# Mutations in a minibinder against a CheW domain protein

Target, a CheW domain protein: MDPVSTERAERDERVTVLTFALEEKLYCVTATSITSVLGVTEDDSLVDADDPWNAGTVHVAGERIRVVDLPRVFGSSFETAARVDHPKLLVFSATDGDDRNYGWLVDGVDVTTDIHTASLEPPRIETRHVRGRLEIDEREVIWLDEQAIHG

Starting minibinder: GEREARRLLRLLARIDRAASKTDSPQRMARAFDKYRDEYERSPDPRVLEMAGKALHKHKEKAKKHVRSEEDRRAVRKLRRMEHRVNAKLVAML

All structures and mutation effects described here come from computation rather than experiment.

## H to M at position 83, N to K at 86, L to T at 93

Binder H83 rests on target W53, and binder N86 hydrogen-bonds to target T127 beside H129. The binder's terminal L93 lies against target P123, R124, I125, V130 and I142.

The predicted effect is strongly negative. No reliable complex emerges, so the damage cannot be traced to one mutation.

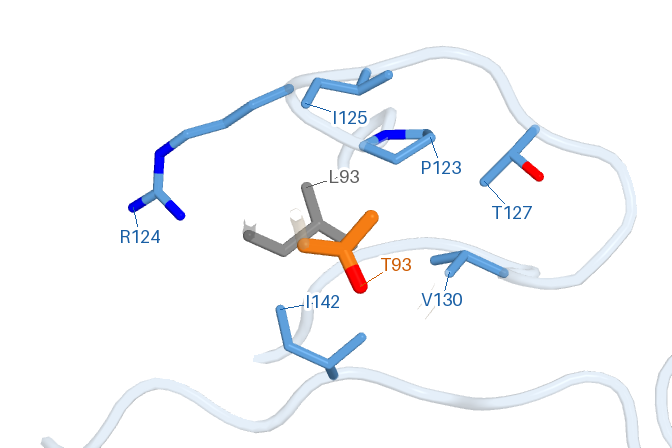
L to T at position 93 near target R124, I125 and I142, with the old side chain gray, the new one orange and target residues blue. In every panel, a dashed line is a polar contact in that particular model; the text counts only contacts that most of the models share.

## R to K at position 17, H to F at 56, L to N at 93

Binder R17 has no lasting target contact, H56 stacks and hydrogen-bonds with target R128, and L93 makes mostly nonpolar contacts.

The modelled interaction is essentially unchanged, and the parent sequence stays. F56 keeps the packing without the hydrogen bond. N93 trades its packing for hydrogen bonds to the target backbone at R124 and I125, which may compensate.

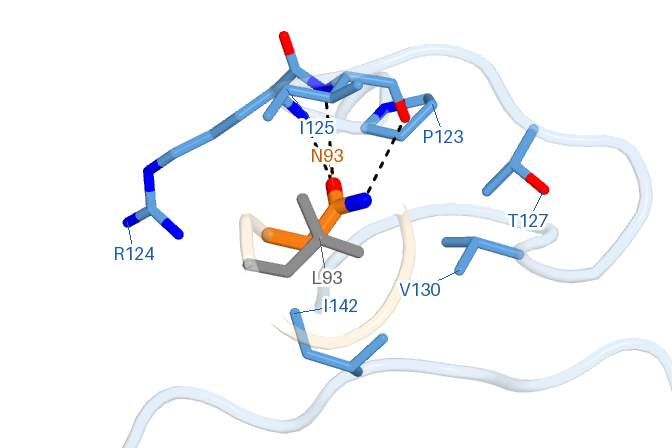
L to N at position 93, with target R124, I125 and V130.

## K to L at position 53, K to E at 88, L to Q at 89

Neither binder lysine holds the target, while L89 sits on target I125 and T127.

The calculation strongly disfavors this variant and finds no dependable binding arrangement. A polar amide may be a poor substitute for leucine against I125, though the charge changes could also matter.

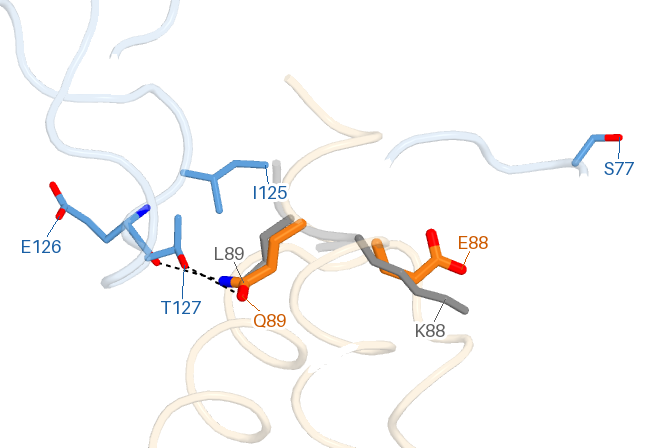
L to Q at position 89 and K to E at 88, with target I125, E126 and T127.

## L to Y at position 89, L to F at 93

Both binder leucines touch target I125, and L93 also reaches V130 and I142.

The predicted effect is sharply negative, leaving the binder's placement uncertain. Two aromatic rings may be too bulky for this patch.

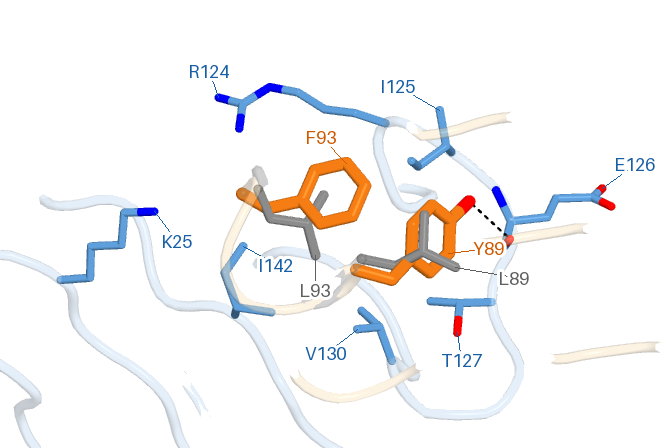
L to Y at position 89 and L to F at 93, with target I125, T127 and I142.

## K to R at position 53, L to D at 93

Binder K53 makes no steady contact, whereas L93 covers the target's nonpolar patch around I125.

The modelled interaction gets much weaker. R53 stays uninvolved, D93 forms a salt bridge and backbone hydrogen bonds with target R124, and binder R79 gains a hydrogen bond to target Y102. These gains may not repay the lost packing and the cost of putting a charge beside nonpolar residues.

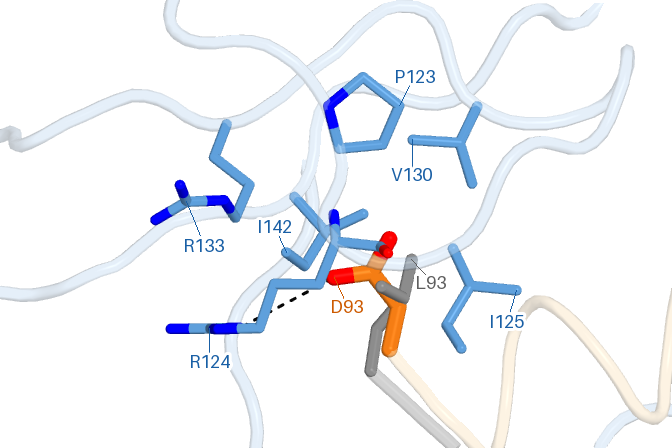
L to D at position 93, with target R124, I125 and R133.

## E to R at position 49, E to M at 82

Binder E49 lies along target I125 and E126 and hydrogen-bonds to the E126 backbone. Binder E82 only grazes target R128.

This pair is heavily disfavored by the calculation. R49 still touches E126 but loses the hydrogen bond and I125, while M82 has no stable contact. The backbone bond apparently matters more than offering E126 an opposite charge.

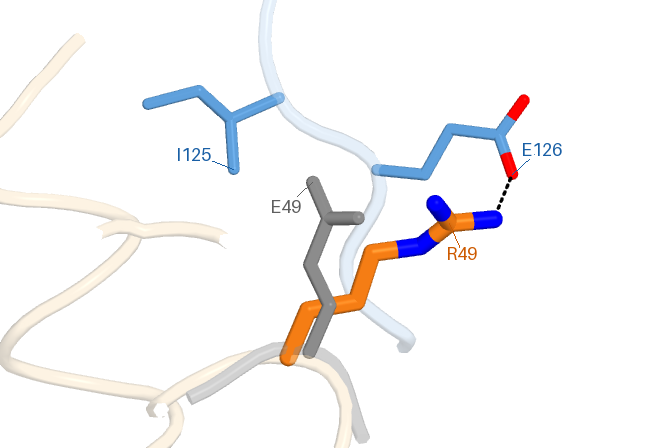
E to R at position 49, with target I125 and E126.

## E to D at position 49, H to N at 83

Binder E49 bonds to the target's E126 backbone, and H83 leans on target W53.

The modelled interaction weakens greatly. D49 hardly reaches E126, probably because it is one carbon shorter, while N83 still meets W53. Binder E82 gains a salt bridge to target R128 and binder R84 touches target F78, but L93 loses target P123.

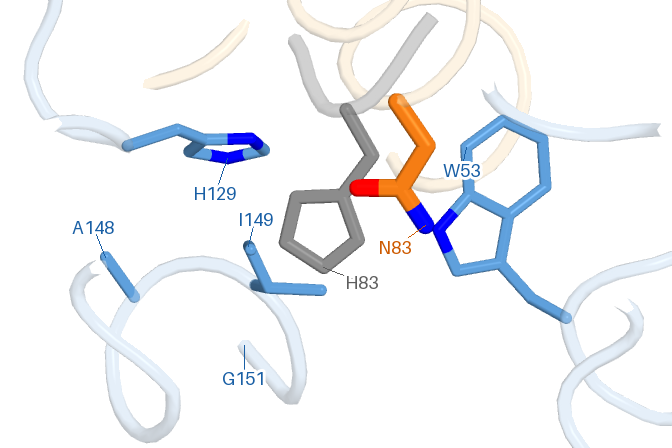
H to N at position 83, with target W53, H129 and I149.

## L to W at position 89, V to L at 90, L to F at 93

Binder L89 and L93 share target I125, and V90 contacts target F74.

The predicted effect is severely negative, with no trustworthy docked structure. All three side chains grow, which suggests crowding.

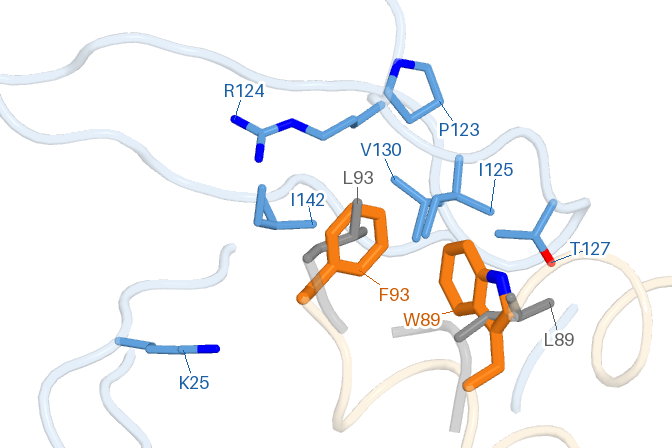
L to W at position 89 and L to F at 93, with target I125, V130 and I142.

## E to D at position 82, L to N at 93

Binder E82 skims target R128, and L93 occupies the patch between target P123 and I142.

The modelled interaction gets stronger, and this variant becomes the parent sequence. D82 forms a salt bridge with R128. N93 hydrogen-bonds to the target's R124 and I125 backbone and packs against I125. Binder R80 also pairs with target D51, although binder K59 approaches the like-charged R128 and E49 loses I125. Since N93 appeared earlier in a neutral variant, D82 plausibly contributes, but neither mutation is isolated.

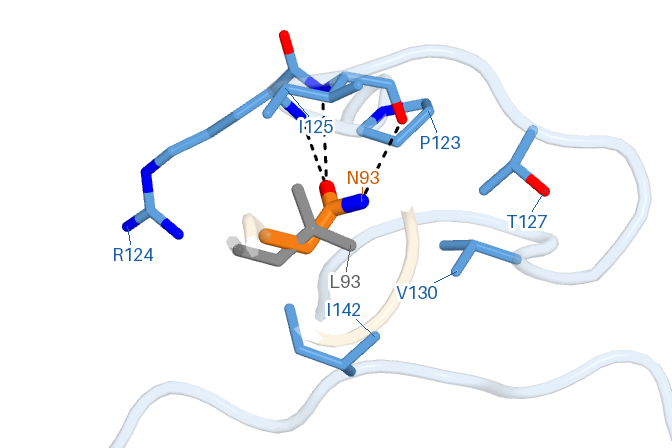
L to N at position 93, with target P123, R124 and I125.

## R to L at position 80, V to L at 90

Binder R80 forms a salt bridge with target D51, while V90 fits against target F74 and V130.

The calculation is strongly against this variant. The salt bridge disappears, and L90 touches target Y27, F74 and L144 but no longer V130. Binder H83 loses a hydrogen bond to the target's G151 backbone, and binder A91 leaves F74. The larger leucine may displace the helix, adding to the loss of the charge pair.

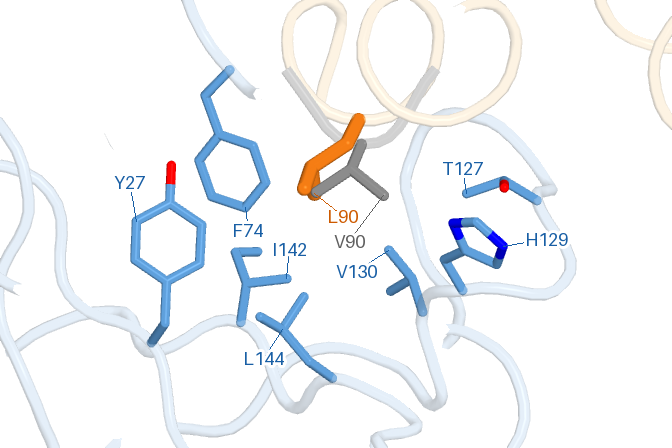
V to L at position 90, with target Y27, F74, V130 and L144.

## E to Q at position 49, G to A at 52, R to K at 67

In the parent sequence, E49 only brushes target E126, G52 brushes target R128, and R67 has no regular contact.

The predicted effect is positive, and all three mutations carry forward into the parent sequence. Q49 hydrogen-bonds to the E126 backbone, and binder K59 gains a bond to the target's G151 backbone. A52 and K67 make no steady contact. Glutamine keeps glutamate's reach without its charge, which likely suits an acidic neighbor, though alanine may also help by stabilizing the helix.

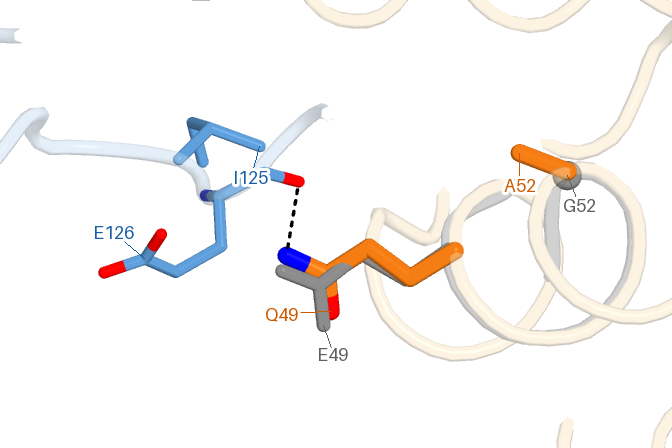
E to Q at position 49 and G to A at 52, with target I125 and E126.

## M to A at position 28, H to Y at 56

Binder M28 does not engage the target, while H56 packs and hydrogen-bonds with target R128.

The predicted effect is neutral, so the parent sequence is kept. Y56 retains only the packing. Binder R79 gains contact with target G151 as K59 loses its bond there. As with phenylalanine, a ring against R128 seems sufficient.

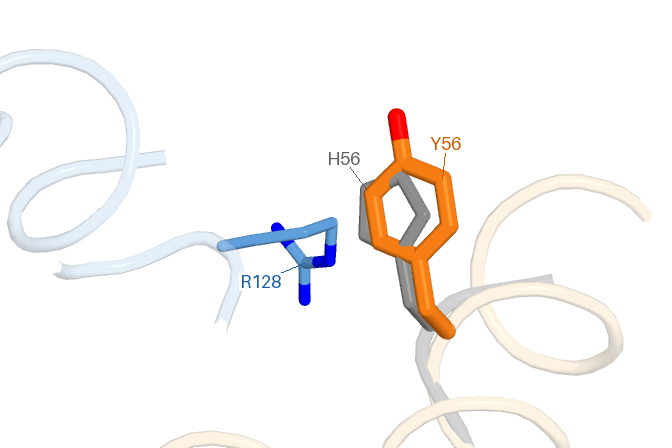
H to Y at position 56, with target R128.

## K to E at position 63, R to F at 79

Binder K63 has no steady partner. R79 hydrogen-bonds to target Y102 and the H150 and G151 backbone, but sits near the positive target R66.

The modelled interaction holds about level, and neither mutation is adopted. F79 simply rests on G151, binder A52 gains a backbone bond to target R128, and K59 loses its G151 bond. Relief of the repulsion from R66 may balance the missing hydrogen bonds.

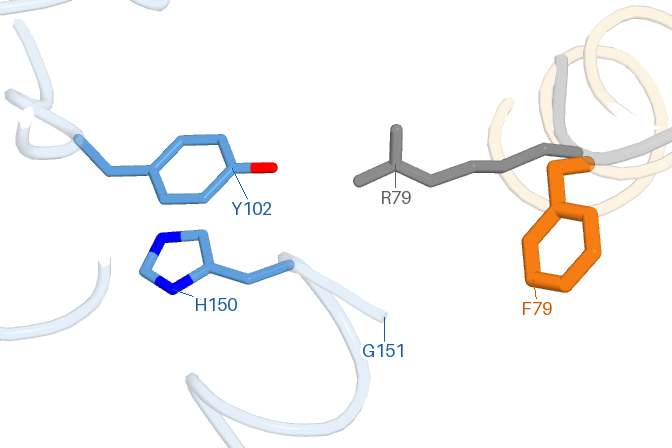
R to F at position 79, with target Y102, H150 and G151.

## N to Q at position 86, N to V at 93

Binder N86 bonds to target T127 and touches H129, while N93 holds the target backbone at R124 and I125.

The modelled interaction becomes far weaker. Q86 preserves both contacts, but V93 touches only target I142, and binder L89 loses I125. The missing terminal hydrogen bonds are the likelier cause.

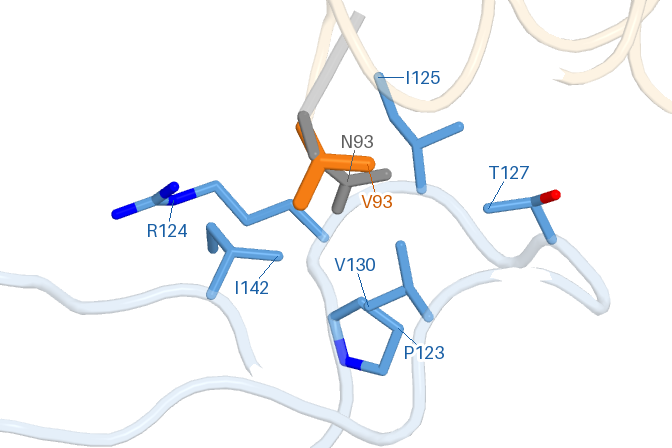
N to V at position 93, with target R124, I125 and I142.

## H to Y at position 83, L to V at 89

Binder H83 packs against target W53 and bonds to the I149 and G151 backbone. L89 covers target I125 and T127.

The predicted effect is negative. Y83 keeps W53 but loses the hydrogen bonds, suggesting that histidine's ring nitrogens matter. V89 retains both partners, while contact with I125 is gained by binder Q49 and lost by N93.

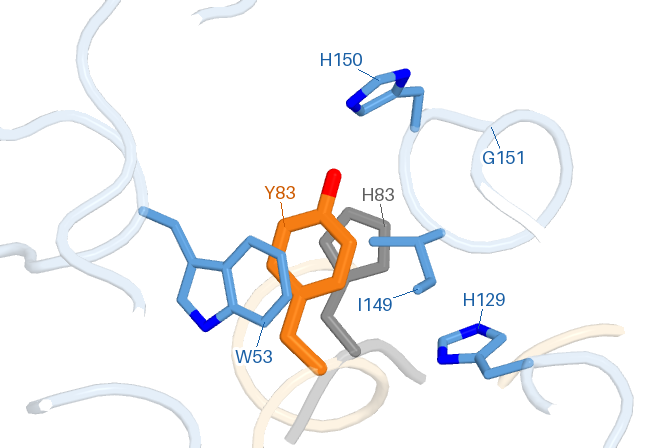
H to Y at position 83, with target W53, I149 and G151.

## H to A at position 56, N to P at 86

Binder H56 and N86 hydrogen-bond to target R128 and T127, respectively.

The calculation strongly disfavors the pair. A56 scarcely meets R128, and P86 touches R128 and H129 without bonding to T127. Binder V90 gains target H129, but K59 and H83 lose their G151 bonds. Proline may distort the helix, compounding the loss of the ring at 56.

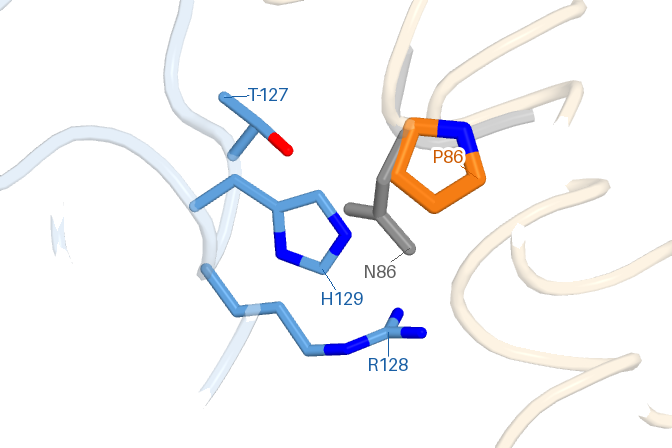
N to P at position 86, with target T127, R128 and H129.

## R to S at position 79, D to H at 82, L to F at 89

Binder R79 bonds to target Y102, H150 and G151, D82 pairs with target R128, and L89 lies on target I125 and T127.

The predicted effect is strongly negative, and no convincing complex forms. Lost polar contacts and another ring at 89 could each contribute.

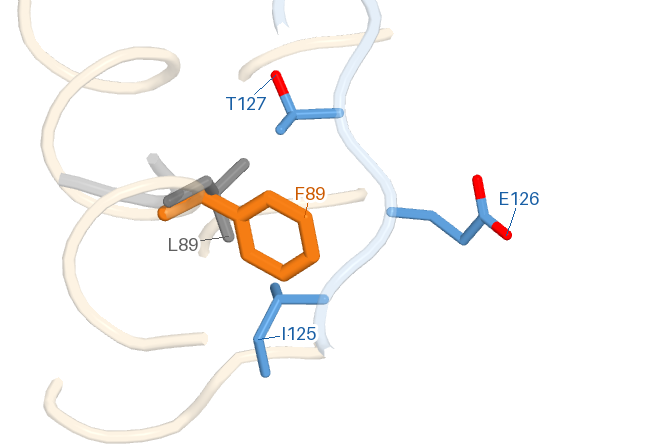
L to F at position 89, with the variant laid onto the earlier design's pose beside target I125, E126 and T127.

## What the predictions favor for this target

The best design carries Q49, A52, K67, D82 and N93. Its complex is confidently modelled, and its predicted interaction is stronger than that of the starting design.

Final sequence: GEREARRLLRLLARIDRAASKTDSPQRMARAFDKYRDEYERSPDPRVLQMAAKALHKHKEKAKKHVKSEEDRRAVRKLRRMDHRVNAKLVAMN

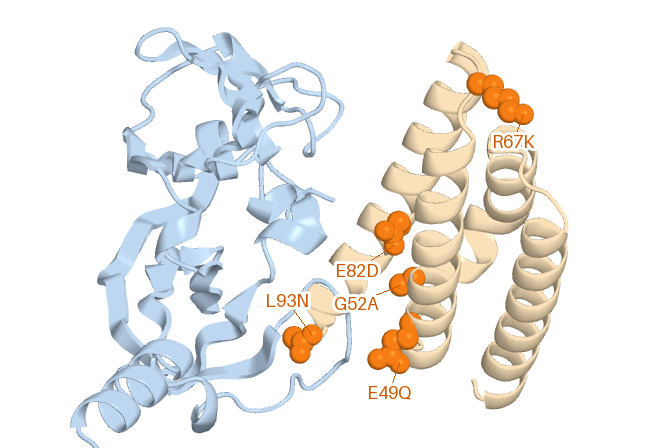
The whole final complex, with the target pale blue, the binder pale orange and side chains that differ from the start as orange spheres.

Along the target loop from R124 to H129, the predictions favor neutral amides at binder positions 49 and 93 to bond with the backbone, and N86 to bond with T127. Target R128 is well served by a ring at binder position 56 (H, F or Y) and aspartate at 82.

Nonpolar contacts favor modest side chains: binder P45, L89 and M92 against target I125, and binder A87 and V90 against target F74. Binder H83 combines packing on target W53 with backbone bonds near the target's C-terminus, where position 79 appears to accept arginine or phenylalanine.

The calculation disfavors variants with aromatics at 89 or 93, leucine at 90, aspartate or valine at 93, arginine or aspartate at 49, proline at 86, or a replacement for H83. Every variant combines mutations, so these preferences for individual positions remain inferences.